A binder for this site faces a problem of mixed chemistry. The surface, mostly helical, sets leucines and isoleucines among lysines, arginines and glutamates, so covering its nonpolar side chains must be reconciled with satisfying the charges beside them.

The target is a bacterial CBS domain-containing protein, and the binder is a 90-residue minibinder. All structures and binding outcomes here are predictions, not experimental results.

Target sequence: MISEKIERLVVLLDEDKSAYEAALLMSDKHIGSVVVTRASRVIGLFTERDLMRQVVAKRRDPGEVKIKEVMRTDIVRVAPRDEVKHCIKLMKQNQCRHLLVFESTAFIGIISLRDLLLLLLEEKEELIHQLTKYVTS

Starting binder: HSEELVFDEDDFELLLAAIRLAIQLTKEEETREEAKDAYVTVAESGGNVAEDDIERVLEILQKIAEEQGSKIAEELYEYVKNLVEFNQLQ

Modelled complex:
């Protein structure tokens, strides 16, 4: 289940803020994404990857680009009880690295591909450690 | 001839971690040396990883899975494939 990996302390940013302001928030808070709002309603997501691919790589001025112009609005929603592998499959199918987590109509938080992949690696590392302990002893 | 995949810092570290686990997992010395060499090659790229080097990592994981009947190696293989696929998405 993904419930332990949900980032619940989400940074919100109004849709009319610039890509530069989003970049500063992501840098200052050491986070990879911000949730974009219109009048407090969640409408999209803007990530470090979006900044790179839609602003920097296209040689646009981050100070002049509003995040609503470059944010993703087609973000897939999942429930807190969904399984990790299901969420990774959804991310692959929808070409995204973040999912919005809702319980019914209530926004709970976000999950990232990075955090799910780290979870999988930690599980494999523990298994390998147990196998190595028995073989090398 | 071989294209390069550009990994950001997070994805690059995730790739390197998977190769490190392969080094620890294999019981065969020849395979361990192949995995160590692949790790150094990928690490020295600094994140601009040749597709041939990715294929080499996948081949090493498949070899470990076959030599040892390792489900862990099979899952690491799928992990690396997923990571690469996400890197190539627009």

The binder meets the target mainly through helices 1 and 4. Each trial edits the best design so far and is compared with it. Edited residues are always the binder's, and the partners they touch are the target's.

## Trial 1

L14F enlarges a helix 1 leucine lying against R114, L117 and L118, while E75Q removes helix 4's salt bridge to K124. The pair scores far below the starting design. No reliable complex emerges, so crowding and lost charge pairing both remain possible causes.

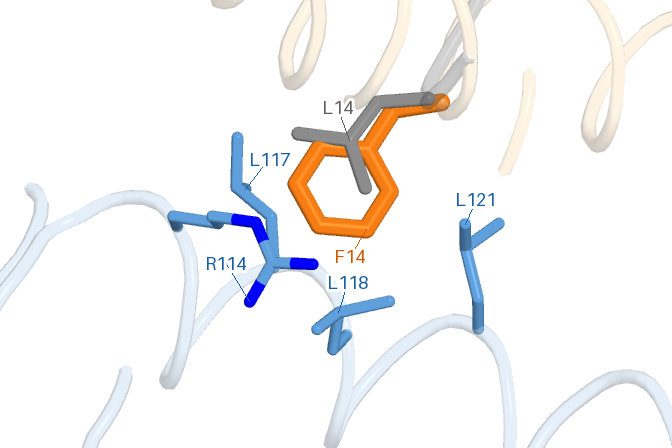
L14F, overlaid on the earlier pose near R114, L117 and L118, with the old side chain gray, the new orange and target residues blue. The close-ups each come from a single predicted structure, whose polar contacts are dashed; the text follows the consensus of the predictions, so the two can differ.

## Trial 2

Three edits fall in helix 4: L76F beside K124, L83R at a marginal contact with L117, and F86L, where the ring nestles among I88, M91, K92, R97 and L113. They are predicted to impair binding severely. The binder's placement becomes uncertain; lost ring packing or added positive charge might be responsible.

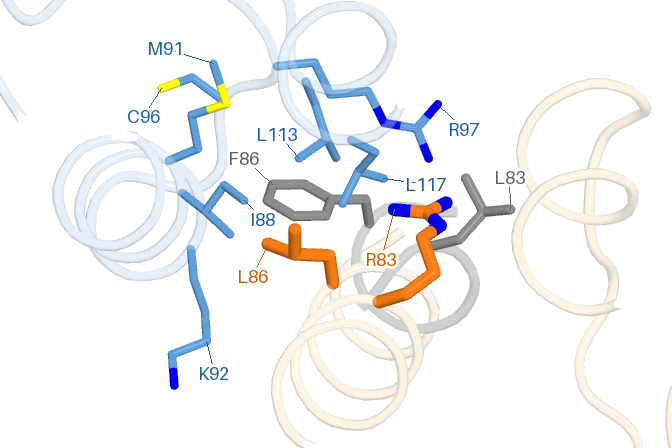
F86L and L83R with target I88, M91, K92, R97, L113 and L117.

## Trial 3

A18V enlarges a residue grazing L121, L21W replaces a leucine against L121, E125 and I128, and N82E alters a hydrogen-bond partner of K92. This variant badly underperforms in silico. Without a dependable pose, crowding along helix 1 is only a guess.

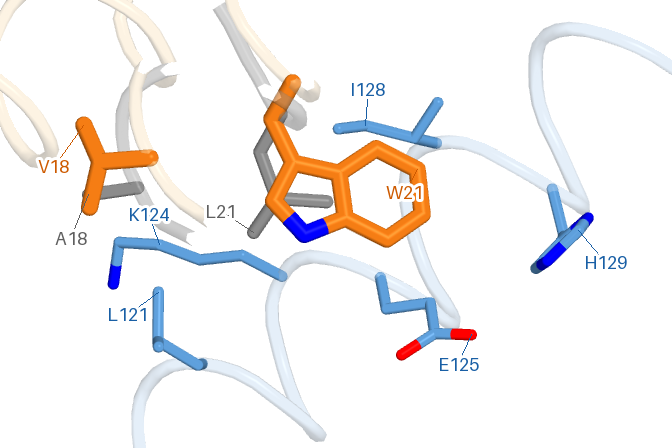
L21W and A18V near target L121, E125 and I128.

## Trial 4

D8N changes a loop residue with no stable partner, I72V shortens a side chain touching K124, L127 and I128, and L76F enlarges one against K124. The result is inferior by the score. N8 brushes R49 and R97, and F76 adds I128, but V72 keeps only K124. The new ring may not compensate for valine's shorter reach.

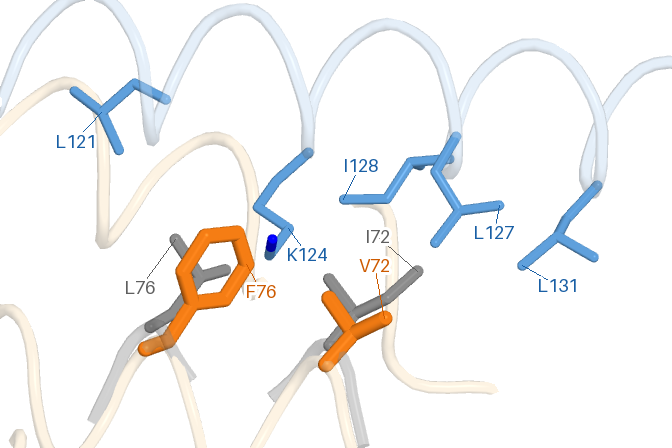
I72V and L76F beside target K124, L127 and I128.

## Trial 5

D8Y edits the same loop, D10E lengthens the acid paired with R114, and Y79M replaces a ring on L117 and L121. Together they score below the starting design. Y8 hydrogen-bonds to R49 and M79 touches L120 and L121, but E10 rests on R114 without a salt bridge. That loss may matter, since equal charge does not guarantee equal geometry.

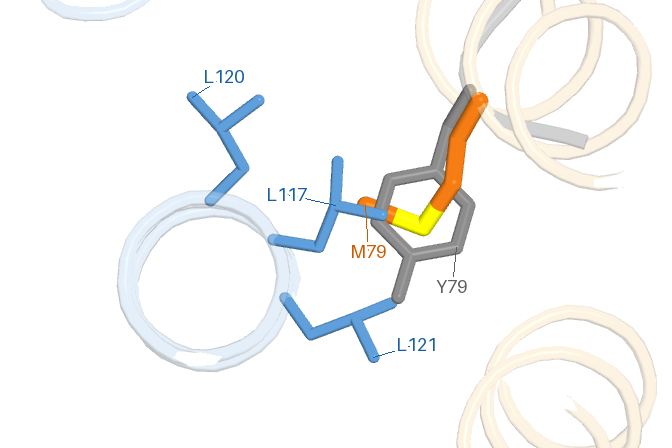
Y79M with target L117, L120 and L121.

## Trial 6

A18V, near L121, returns with I72L, at the K124, L127 and I128 patch, and L89S, in the terminal loop against Q95. Predicted binding is greatly impaired, and no trustworthy pose remains. A18V is shared with trial 3, which makes it a suspect without isolating it.

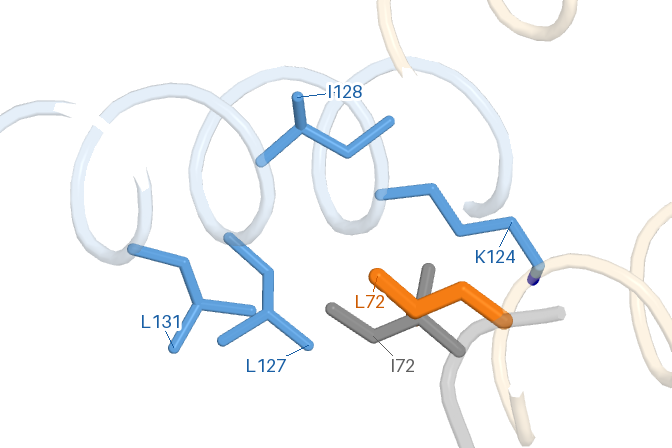
I72L near target K124, L127 and I128.

## Trial 7

D52S changes a helix 3 residue with no lasting contact, N82W gives up the hydrogen bond to K92, and L89M replaces the leucine on Q95. The variant outperforms the start in silico, and all three edits are carried forward.

W82 lies against K85, I88 and L120. M89 touches Q95 and C96 and makes a backbone hydrogen bond to R53, while S52 stays unengaged. Broader nonpolar coverage plausibly helps, since tryptophan can cover both aliphatic residues and a lysine's hydrocarbon stem, but credit belongs to the group.

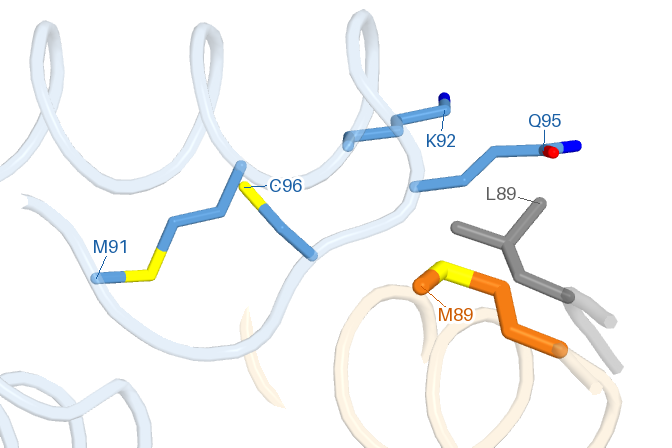
L89M beside target Q95 and C96.

## Trial 8

F86L shrinks the ring among I88, M91, K92 and L113, and Q90K changes the terminal residue, whose contacts with R53 include a backbone hydrogen bond. The pair is predicted to impair binding. L86 packs only against R97, and K90 scarcely reaches R53. Leucine probably underfills the pocket, and lysine may be unwelcome beside arginine.

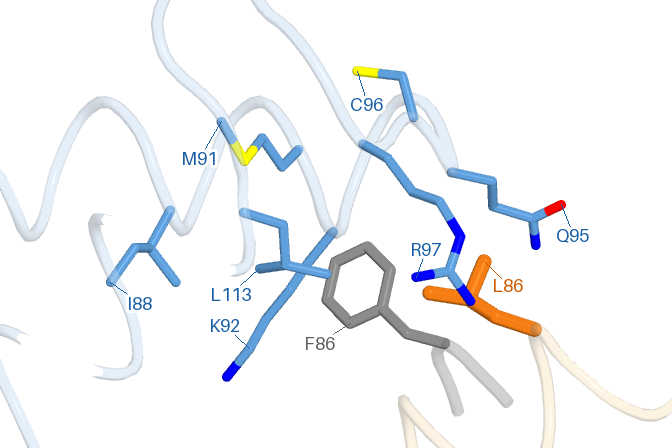
F86L with target I88, M91, K92, R97 and L113.

## Trial 9

D8E lengthens an acid grazing R49, L14I rebranches the leucine on L117 and L118, and F86Y adds a hydroxyl to the pocket ring. This design scores below the best design so far. E8 pairs with R49 and R97, and I14 adds R114, yet Y86 loses the pocket and merely brushes R97. The hydroxyl may fit poorly there, outweighing the new salt bridges.

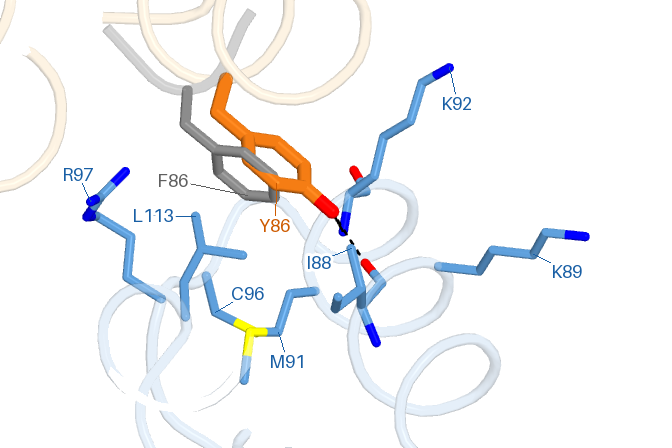
F86Y near target I88, M91, K92, R97 and L113.

## Trial 10

A17Y and A18E replace neighboring helix 1 alanines, the first resting on L121 and the second just reaching it. The pair is superior by the score, and both edits are kept.

Y17 spreads over L118, L121, E122 and E125, hydrogen-bonding to E125. E18 packs against L121, and binder Q24 gains a hydrogen bond to target H129. Tyrosine seems suited to this border, offering a ring to leucines and a hydroxyl to glutamate, though neither edit is tested alone.

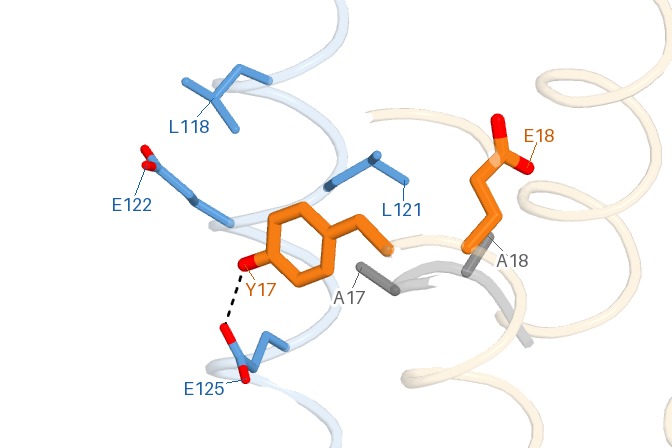
A17Y and A18E with target L118, L121, E122 and E125.

## Trial 11

Y79I replaces the ring now covering L120, L121 and K124, while A65H and K81E change residues without steady partners. The score is essentially unchanged, so none is kept. I79 holds both leucines but releases K124. Binder E75 loses a salt bridge to target K85 as binder E78 gains one, perhaps an even exchange.

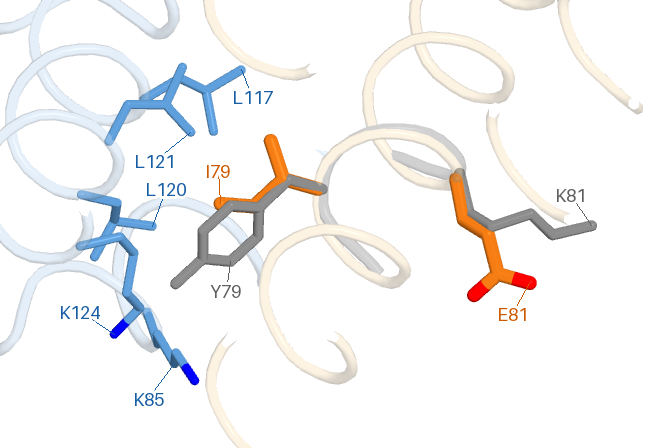
Y79I and K81E near target K85, L120, L121 and K124.

## Trial 12

Y79I is now joined by F12L, which has no stable target contact, and E85D, which shortens the acid paired with K92. Predicted binding stays about level, and the edits are dropped. D85 preserves the salt bridge and I79 again covers L120 and L121, so both seem adequate substitutes.

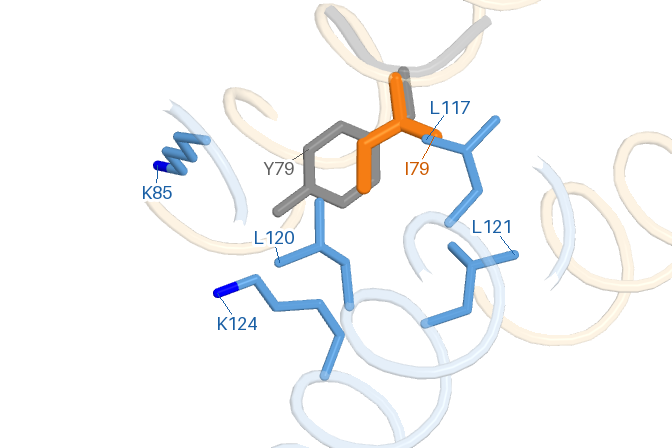
Y79I beside target L120, L121 and K124.

## Trial 13

K36R, in helix 2 and without a regular partner, accompanies Y79I at L120, L121 and K124. In silico, the variant roughly ties the best design so far and is not adopted. R36 remains unengaged and I79 retains the leucines, suggesting that aromaticity is dispensable at position 79.

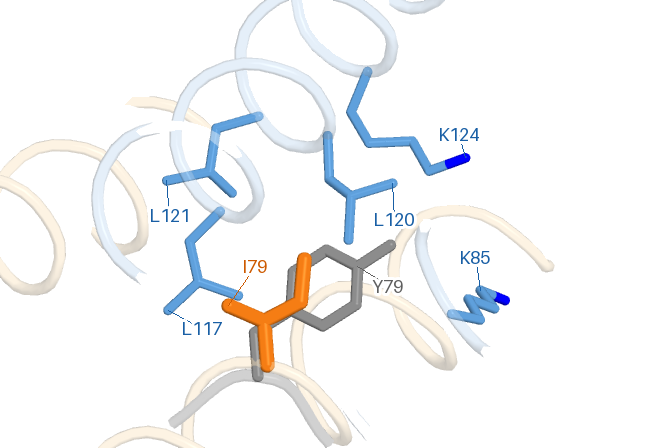
Y79I with target L117, L120, L121 and K124.

## Trial 14

L14K puts a charge where leucine meets R114, L117 and L118, and F86I removes the ring from the I88, M91 and L113 pocket. The design is far inferior by the score. No credible pose survives, plausibly because both nonpolar contacts are disturbed at once.

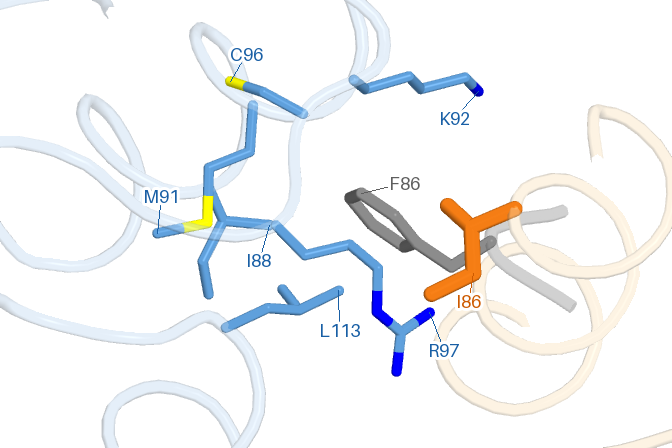
F86I near target I88, M91, K92 and L113.

## Trial 15

Q24E charges the hydrogen-bond partner of H129, and E85D shortens the partner of K92. The score hardly moves, and neither is retained. Both interactions persist. E24 sits near the like-charged E125, but binder R20 now pairs with that target glutamate, possibly offsetting the repulsion.

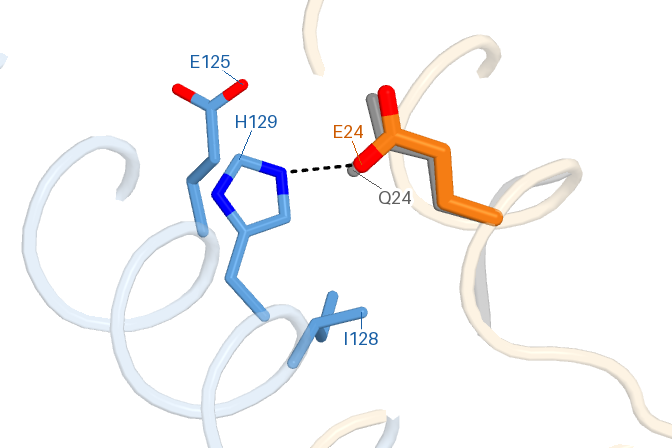
Q24E with target E125, I128 and H129.

## Trial 16

E67Q neutralizes a helix 3 residue lacking steady contacts, alongside E85D opposite K92. Binding is predicted to be much the same, so the best design so far stands. D85 again forms the salt bridge, suggesting that the flexible lysine accommodates either acid.

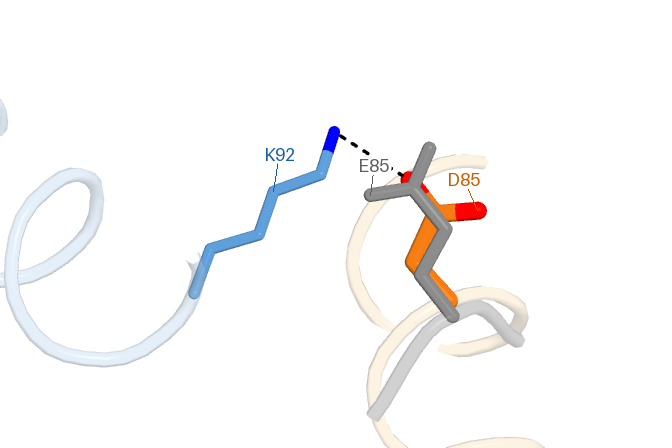
E85D opposite target K92.

## Trial 17

E13S shortens a residue grazing R114, E75K reverses the charge bridging K85 and K124, and Y79F removes a hydroxyl near L120, L121 and K124. The combination underperforms in silico. S13 loses contact and F79 keeps tyrosine's packing. K75 forfeits both salt bridges and approaches K85, making charge reversal the likeliest cause.

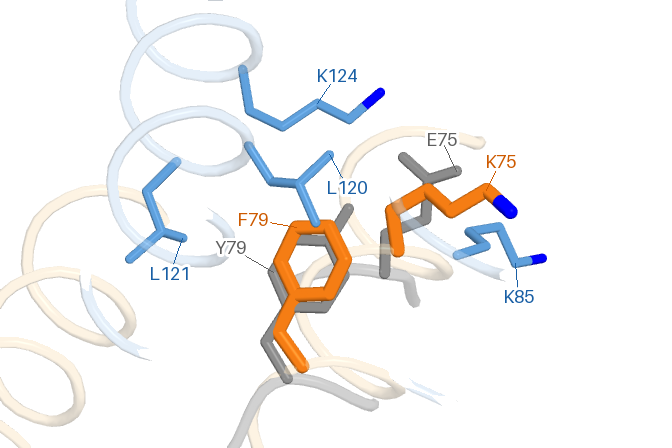
Y79F and E75K with target K85, L120, L121 and K124.

## Trial 18

D11Y replaces the acid paired with R97, E18Y changes a contact with L121, and E75S removes the acid between K85 and K124. This variant scores far below the best design so far. Y11 packs on R97 and L113, Y18 on L121 and S75 on K124, but the salt bridges at 11 and 75 vanish. Binder Y17 also loses target L118 and E122. Packing apparently cannot make up for these losses.

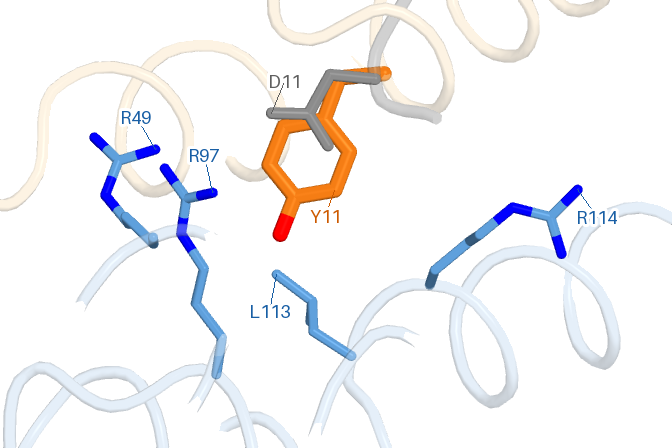
D11Y near target R97, L113 and R114.

## What the target wants

The overall best is the trial 10 design, carrying A17Y, A18E, D52S, N82W and L89M. It scores far above the start, with a confidently predicted interface.

Final binder: HSEELVFDEDDFELLLYEIRLAIQLTKEEETREEAKDAYVTVAESGGNVAESDIERVLEILQKIAEEQGSKIAEELYEYVKWLVEFNQMQ

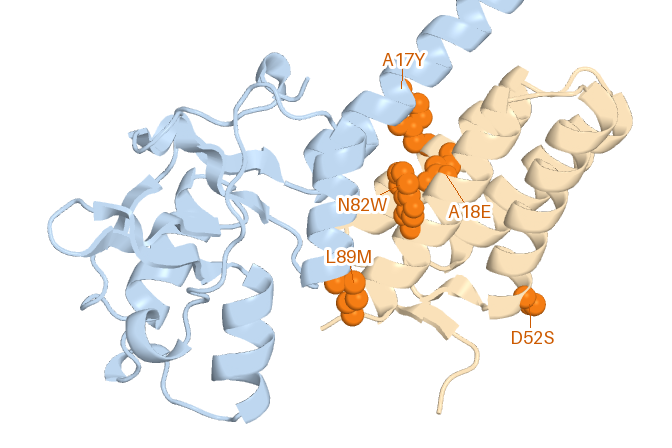
The final complex, with the target pale blue, the binder pale orange and side chains changed from the start as orange spheres.

The predictions favor nonpolar packing flanked by acids. On binder helix 1, L14 and L21 cover the target's aliphatic stripe from L117 to I128, and Y17, introduced with E18, spans its polar edge. On helix 4, the favored residues are isoleucine at 72, tryptophan at 82 (introduced with M89 and S52) and phenylalanine at 86, where every variant with a replacement scores lower. Position 79 accepts tyrosine or isoleucine.

Binder D10, D11 and E75 pair with target R114, R97 and K85/K124 respectively, and either acid at binder position 85 serves target K92. Since edits come in groups, individual assignments remain inferences, but the predictions argue against losing these salt bridges, placing positive charge at binder positions 14 or 75, and reshaping the ring at 86.